Nanobody variants against a Bacillaceae post-transcriptional regulator

The nanobody covers a mostly helical surface of its target, a post-transcriptional regulator from Bacillaceae. Aromatic and leucine side chains from the target's C-terminal region make up much of this surface, alongside lysines, glutamates and methionines.

Target sequence: MDREQLMPALQSKVDELKLLGYEQATIEDVWNCLMMKKWKKNKEEKRLFELVNDVLSLRASDYMAYIVTKEQKHDRWFTEEGFSELEQLF

Starting binder sequence: QLQLVESGGGLVQAGGSMRLSCAASGFIDDIIVGWHRQAPGKQRELVAKIYKVRTSYDDSVKGRFTISRDNTKNTVYLQMNSLKVEDTAVYYCAAIFYGPDGDYLYWGQGTQVTVSS

The two are predicted to dock like this:
């Protein structure tokens, strides 16, 4: 139950998102979005076909909500104060 | 999960130069990478960090070390010039990224840098 088995479905979703205008869509962002939106708990209980369906049914709106949250975090890291504060995480 | 592999360490004479590489198993466009070092008997210390175009350096290496990134190779570099015996340490690459459950921190295995006088 790893990313390799889901790669064809993940790539198909990335291609779909790019066709919808999200040209910077990546496998990693789709994966992390799924981990947060659909696979936060009980992923280990799902069969492969259920995971494939979760990938293919991921809505562009849910993907974009994840990206917005990620970019807000990254905007903080880009500030002088946020960048300086990162030393505490190391 | 993200994996980090350091390379480029070895033996160099004082005053020399060396470049360390940190290869990531995933995209590095939006991650923060830090180089740390740990000398024998000392605590690990942050040497340099980079996020996009922002960089910062420990005072002991400013002007001598340069951190940079190549997104096409998913690799971060530490160029070390004017090396001193005091720079002898194991150098570690670390990365922070935003993931499903918040910020994640990953460490590489380290690469030895030995500066001889």
């Amino acid at each position: 139950m790893d990313r390799e088995q889901l790669m064809p479905a993940l790539q198909s979703k990335v291609d779909e998102l790019k066709l919808l205008g999200y040209e910077q869509a990546t496998i990693e962002d789709v994966w992390n979005c799924l981990m947060m939106k659909k696979w936060k708990k009980n992923k280990e209980e799902k069969r492969l076909f259920e995971l494939v369906n979760d990938v293919l049914s991921l809505r562009a709106s849910d993907y974009m909500a994840y990206i917005v949250t990620k970019e807000q975090k990254h905007d903080r890291w880009f500030t002088e104060e946020g960048f300086s504060e990162l030393e505490q995480l190391f | 999960q993200l994996q980090l592999v350091e390379s480029g360490g070895g033996l160099v004479q004082a005053g020399g130069s060396m470049r360390l590489s940190c290869a990531a198993s995933g995209f590095i466009d939006d991650i923060i990478v830090g180089w740390h070092r740990q000398a024998p008997g000392k605590q690990r210390e942050l040497v340099a960090k980079i996020y996009k175009v922002r960089t910062s350096y420990d005072d002991s290496v400013k002007g001598r070390f340069t951190i940079s990134r190549d997104n096409t190779k998913n690799t971060v570099y530490l160029q070390m010039n004017s090396l001193k015996v005091e720079d002898t340490a194991v150098y570690y690459c670390a990365a922070i990224f935003y993931g499903p459950d918040g910020d994640y921190l990953y460490w590489g295995q380290g690469t030895q840098v030995t500066v001889s006088s």

All structures and outcomes here are computed rather than measured, so real binding may differ. Residues are numbered sequentially along each chain, not by an antibody scheme. Each candidate makes one edit to the parent sequence, meaning the best binder so far, and is compared with it.

1. Binder Asp30 in CDR1 forms a salt bridge with target Lys70 and lies against target His74, with which it shares a backbone hydrogen bond. What does p.Asp30Thr do? Result: The predicted effect is strongly negative. The candidate cannot be placed reliably on the target, so its contacts are unknown. Threonine has no charge, and losing the pairing with the lysine is a likely cause.

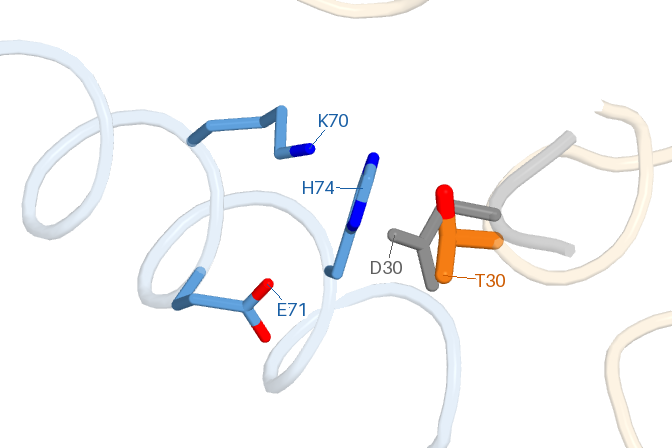
Close-up of p.Asp30Thr, with the old side chain in gray, the new one in orange, and target Lys70, Glu71 and His74 in blue. Each close-up shows one of several predicted models, with close polar atoms joined by dashes; only those that persist from model to model count as bonds in the text.

2. Binder Asp101 in CDR3 only grazes target Lys40. How does p.Asp101Glu fare? Result: The edit is predicted to be neutral and is not kept. The longer side chain forms a salt bridge with Lys40, and binder Pro100 gains contact with target Tyr66. The new charge pair may repay little more than the cost of shedding water and ordering two flexible side chains.

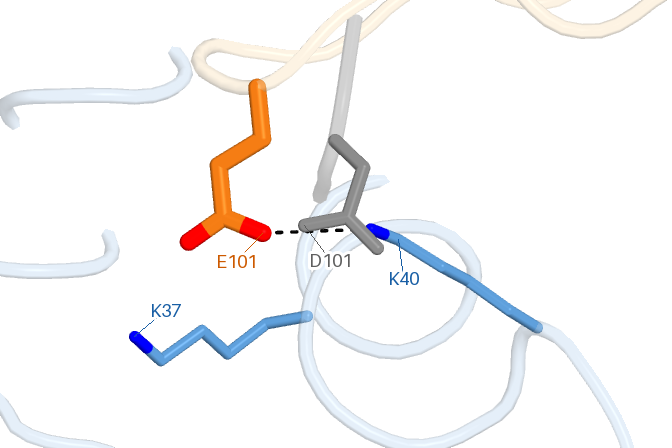
The p.Asp101Glu edit with target Lys37 and Lys40.

3. Binder Ile32 in CDR1 rests against target Trp77, Leu86 and Phe90. What follows from p.Ile32Thr? Result: This candidate is predicted to bind more weakly, and no dependable model of the complex emerges. Threonine probably suits these hydrophobic neighbours poorly because it brings a hydroxyl group in place of nonpolar surface.

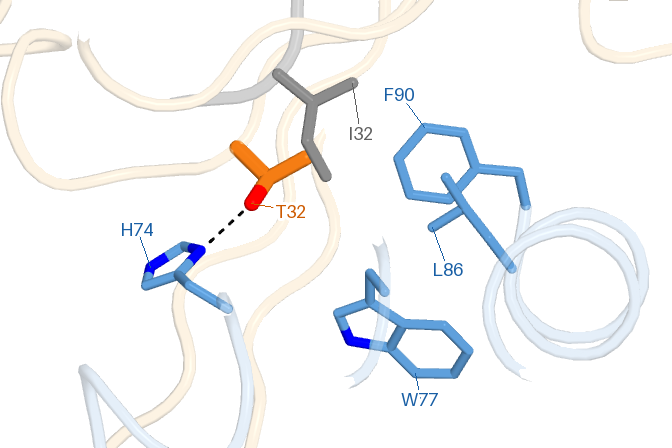
The p.Ile32Thr edit with target His74, Trp77, Leu86 and Phe90.

4. Binder Ser56 in CDR2 makes marginal contact with target Phe83. What is the effect of p.Ser56Ile? Result: The edit is predicted to destabilize the complex, and the binder's placement becomes uncertain. No contacts are available to explain this, although isoleucine branches close to the backbone and may fit awkwardly here.

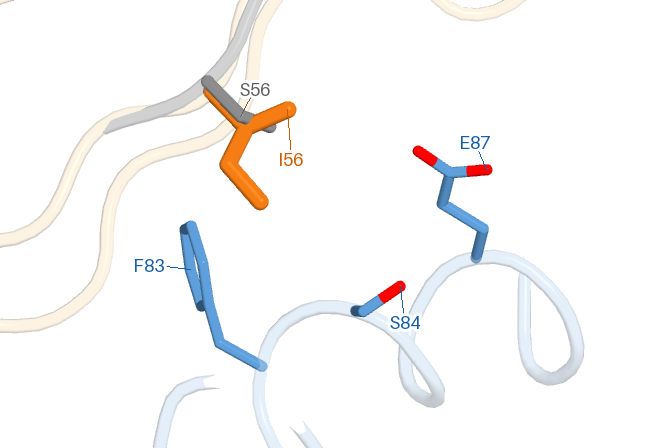
The p.Ser56Ile edit with target Phe83, Ser84 and Glu87.

5. Binder Arg54 in CDR2 lies against target Phe78 and Phe83 and hydrogen bonds to the Phe78 backbone. What happens with p.Arg54Tyr? Result: There is a large predicted loss, with no trustworthy binding arrangement. Arginine can stretch along aromatic rings while its tip donates a hydrogen bond, a combination that the stiffer tyrosine probably cannot reproduce here.

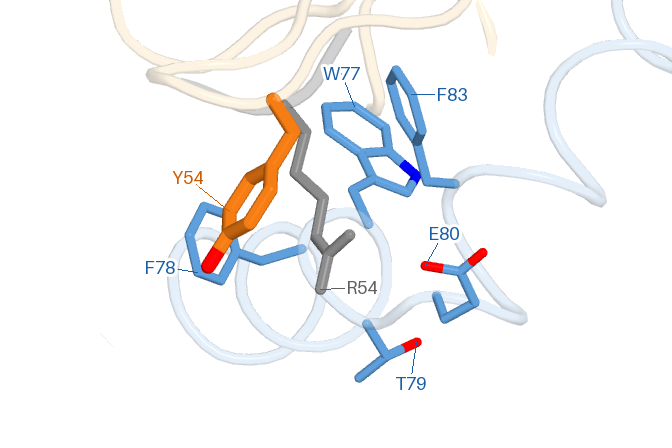
The p.Arg54Tyr edit with target Trp77, Phe78, Thr79, Glu80 and Phe83.

6. The parent sequence still has Ser56, just brushing target Phe83. How does p.Ser56Phe compare? Result: Predicted binding is essentially unchanged, and serine stays. The new ring packs against Phe83. Binder Lys49 gains a hydrogen bond to that residue's backbone and contact with target Phe90, but loses its salt bridge to target Glu87, while binder Arg54 reaches target Thr79. These changes may cancel out. Since phenylalanine is tolerated and isoleucine is not, shape seems to matter more than size.

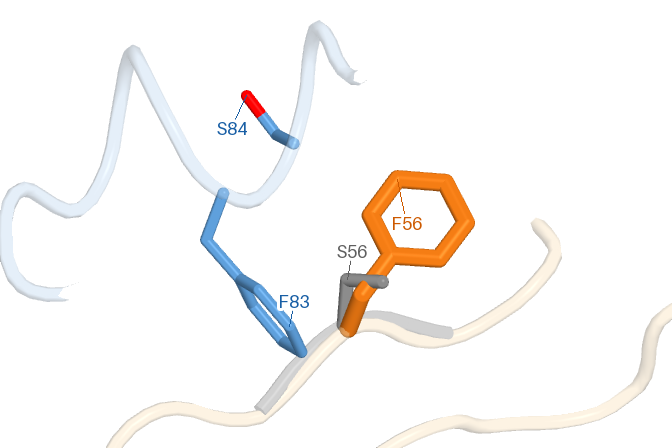
The p.Ser56Phe edit with target Phe83 and Ser84.

7. Binder Tyr98 in CDR3 sits among target Tyr66, Thr69, Lys70, Lys73 and Trp77. What does p.Tyr98Asp do? Result: The edit is predicted to be deleterious, and the new contacts cannot be assigned with confidence. Aspartate could in principle pair with the lysines, but that apparently does not replace the packing of a broad ring.

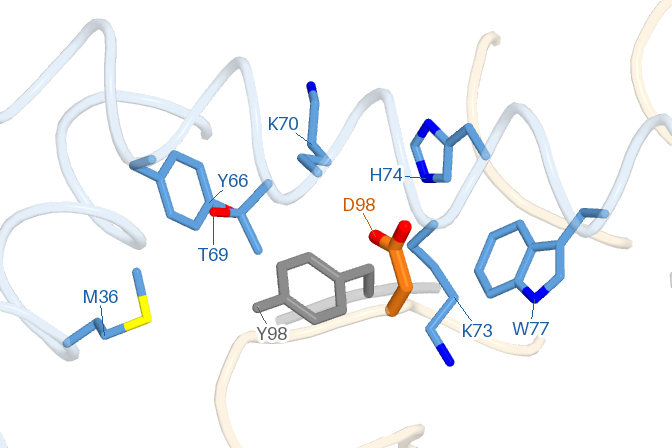
The p.Tyr98Asp edit with target residues including Tyr66, Thr69, Lys70, Lys73 and Trp77.

8. Binder Tyr51 in CDR2 touches target His74, Trp77, Phe78 and Phe83. How does the complex respond to p.Tyr51Val? Result: The candidate is predicted to bind much more weakly and has no well-defined position on the target. Valine is probably too short to span this cluster of rings.

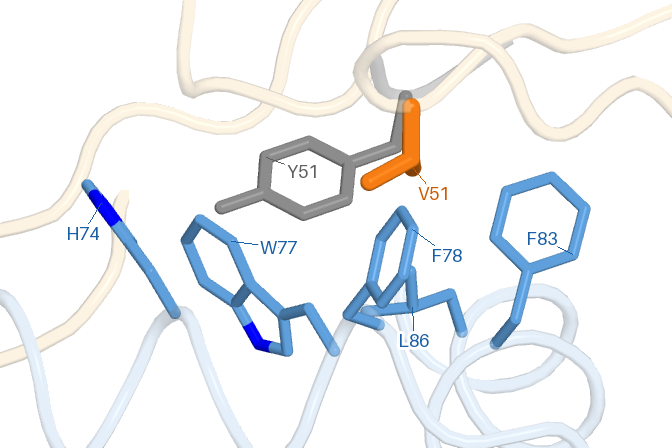
The p.Tyr51Val edit with target His74, Trp77, Phe78, Phe83 and Leu86.

9. Binder Asp29 in CDR1 has no consistent contact with the target. What comes of p.Asp29Ser? Result: The predicted effect is positive, and Ser29 enters the parent sequence. The serine hydrogen bonds to target Glu28. Farther off, binder Lys49 gains packing against target Glu87 and a hydrogen bond to the backbone of target Phe83. The likely benefit is that a neutral hydrogen bond donor replaces a negative charge near a glutamate.

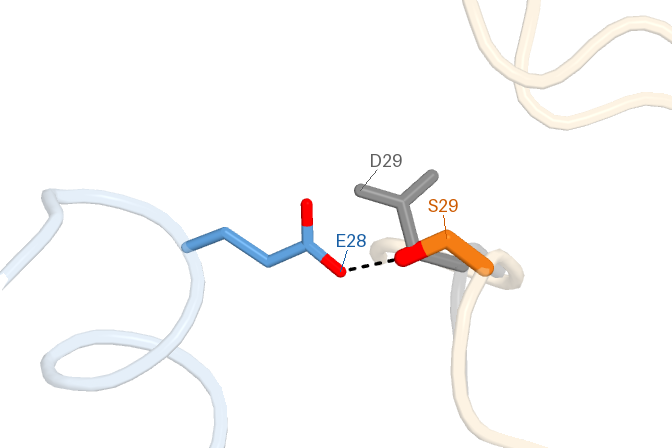
The p.Asp29Ser edit with target Glu28.

10. In the new parent sequence, Tyr104 in CDR3 leans on target Met36 and Lys40 and hydrogen bonds to the lysine. What is the effect of p.Tyr104Glu? Result: A predicted loss follows, so tyrosine stays. The glutamate still touches Lys40 and forms a salt bridge with it, but does not reach Met36. Binder Lys49 loses its hydrogen bond to target Phe83 and its contact with target Leu86, and binder Pro100 leaves target Ala65. The charge pair seems to be worth less than the contacts given up.

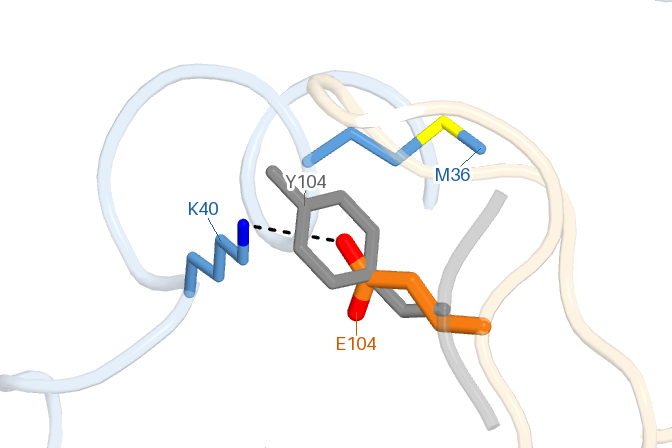
The p.Tyr104Glu edit with target Met36 and Lys40.

11. Binder Phe97 in CDR3 contacts target Asn32, Met35 and Met36. How does p.Phe97Leu fare? Result: The edit is predicted to stabilize the complex and is carried forward. Leucine keeps both methionine contacts but not the asparagine. Binder Lys52 moves from target Phe78 to His74, binder Ile96 leaves target Trp77, and binder Asp101 loses a salt bridge with target Lys40. Leucine may fit the methionines more comfortably, but the contacts do not clearly explain the gain.

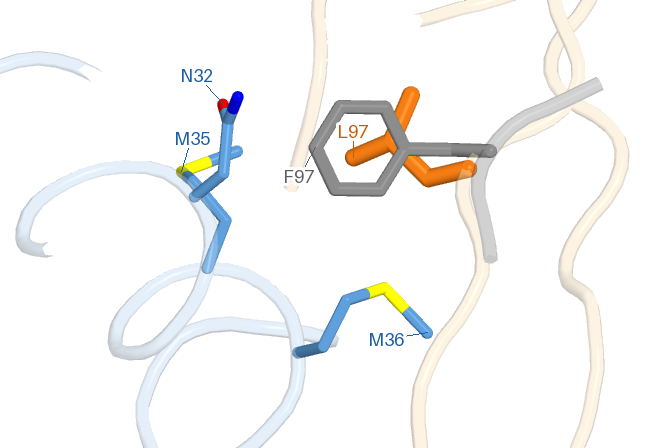
The p.Phe97Leu edit with target Asn32, Met35 and Met36.

12. Binder Phe27 in CDR1 now lies against target Arg3, Glu28 and Trp31. What happens with p.Phe27Met? Result: The edit is predicted to be strongly deleterious and is discarded. Methionine makes no lasting contact with the target. This suggests that hydrophobicity alone is not enough, and that the site prefers a flat, rigid ring beside its arginine and tryptophan.

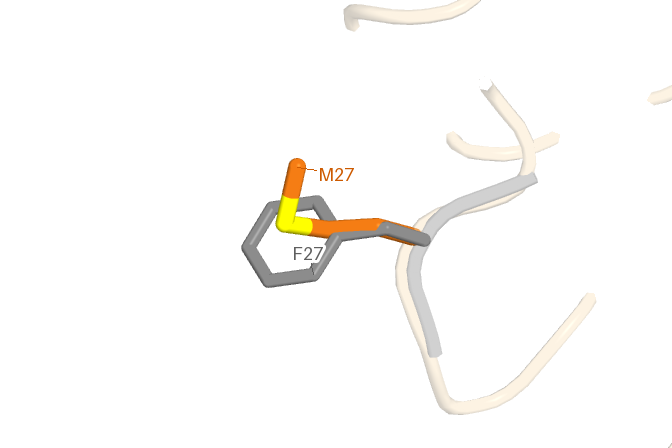
Close-up of the p.Phe27Met edit on the binder.

13. Binder Ile32 still touches target Trp77, Leu86 and Phe90. What does p.Ile32Pro do? Result: This candidate is predicted to bind more tightly and becomes the parent sequence. Proline keeps the contacts with Trp77 and Leu86 but not Phe90. Binder Tyr51 gains a hydrogen bond to the backbone of target His74, while binder Tyr98 loses touch with target Thr69. Unlike threonine, proline keeps the position nonpolar, and its constrained backbone may hold CDR1 in a favorable shape.

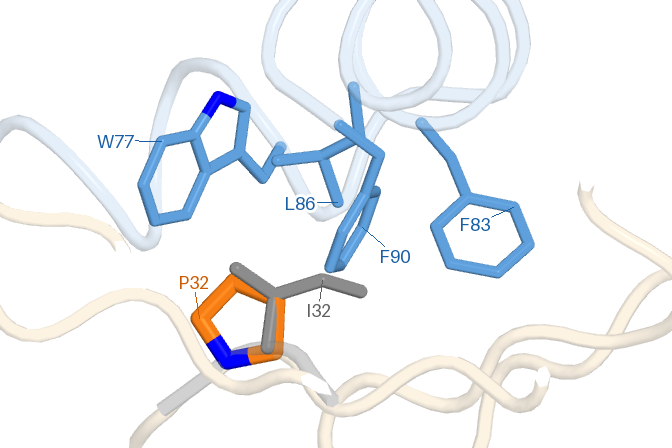
The p.Ile32Pro edit with target Trp77, Phe83, Leu86 and Phe90.

14. Binder Tyr98 now contacts target Tyr66, Lys70, Lys73 and Trp77. What follows from p.Tyr98Ala? Result: The predicted loss is large, and tyrosine is retained. Alanine touches only Lys73 and Trp77, and binder Asp30 no longer packs against Lys70. Binder Lys49, Tyr51 and Ile96 pick up contacts, which apparently do not compensate. Together with the aspartate candidate, this suggests that the position depends on the reach and surface of the ring.

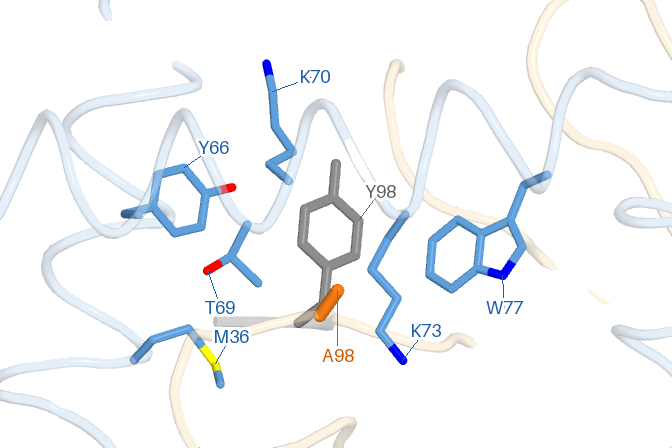
The p.Tyr98Ala edit with target residues including Tyr66, Lys70, Lys73 and Trp77.

15. Binder Gly34 in CDR1 is only just in contact with target Phe90. How does p.Gly34Arg compare? Result: The edit is predicted to destabilize the complex severely and is not kept. Arginine meets target Trp77 and Phe83 and forms a salt bridge with target Glu87, but the binder shifts position. Among other changes, binder Ser29 and Asp30 gain backbone hydrogen bonds to target Glu28, binder Ser25 loses one to target Arg3, and binder Pro32 leaves target Leu86. There is probably no room for so large a side chain without disturbing the wider fit.

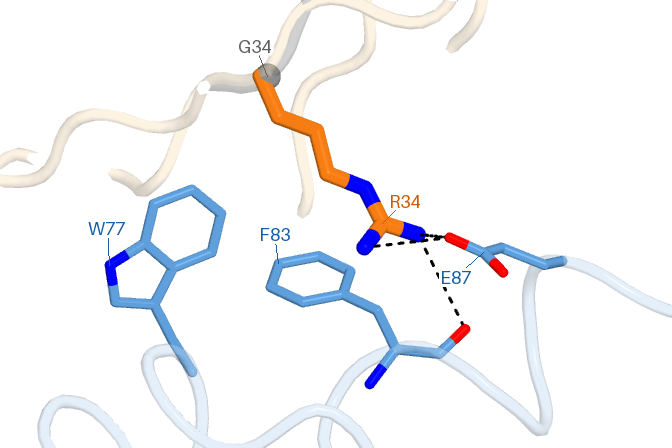
The p.Gly34Arg edit with target Trp77, Phe83 and Glu87.

16. Binder Ile50 in CDR2 makes glancing contact with target Phe83. What is the effect of p.Ile50Tyr? Result: The predicted effect is neutral, and the parent sequence is unchanged. Tyrosine also only skims Phe83, so its extra bulk probably adds little to the interface.

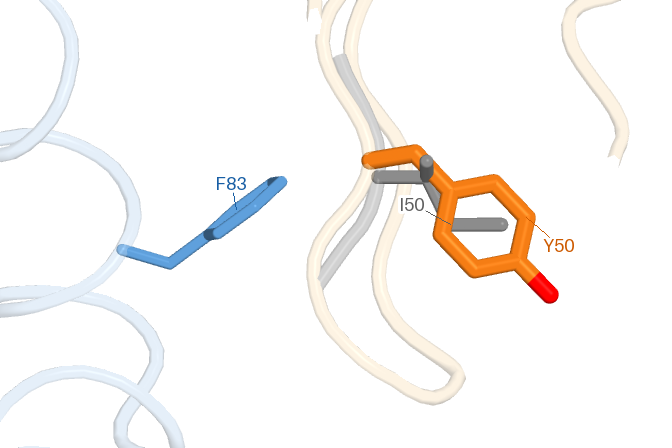
The p.Ile50Tyr edit with target Phe83.

The best design overall carries p.Asp29Ser/p.Ile32Pro/p.Phe97Leu. It is predicted to bind much more tightly than the starting binder, and its interface is modelled with confidence.

Final binder sequence: QLQLVESGGGLVQAGGSMRLSCAASGFISDIPVGWHRQAPGKQRELVAKIYKVRTSYDDSVKGRFTISRDNTKNTVYLQMNSLKVEDTAVYYCAAILYGPDGDYLYWGQGTQVTVSS

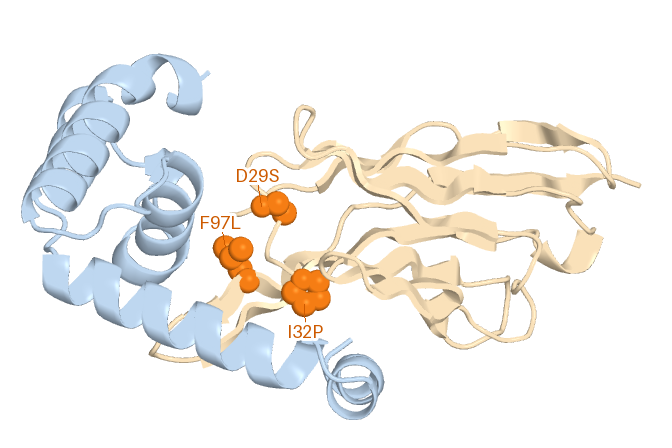
The whole final complex, with the target in pale blue, the binder in pale orange and the side chains changed by p.Asp29Ser/p.Ile32Pro/p.Phe97Leu as orange spheres.

Against this target, the predictions favor a binder that covers the C-terminal aromatic surface with large, well-fitted side chains. Binder Tyr51 and Tyr98 supply rings that both meet target Trp77, and binder Arg54 combines packing with a hydrogen bond to the backbone of target Phe78. Binder His36, Ala94, Ile96 and Leu105 surround target Phe90, although no candidate tests them. Elsewhere on the binder, the predictions favor aromatic rings at positions 27 and 104, proline at 32, and leucine at 97 against the target's methionines.

Charge preferences are local: aspartate is favored at binder position 30, facing target Lys70, but neutral serine at position 29, facing target Glu28. Binder positions 50 and 56 accept an aromatic ring with no predicted gain. The changes to avoid in the binder are removing the rings at 27, 51, 98 or 104, exchanging Arg54 for tyrosine, and placing threonine at 30 or 32, isoleucine at 56 or a residue as bulky as arginine at 34. A new salt bridge is no guarantee of a predicted gain, particularly when it comes at the expense of existing packing.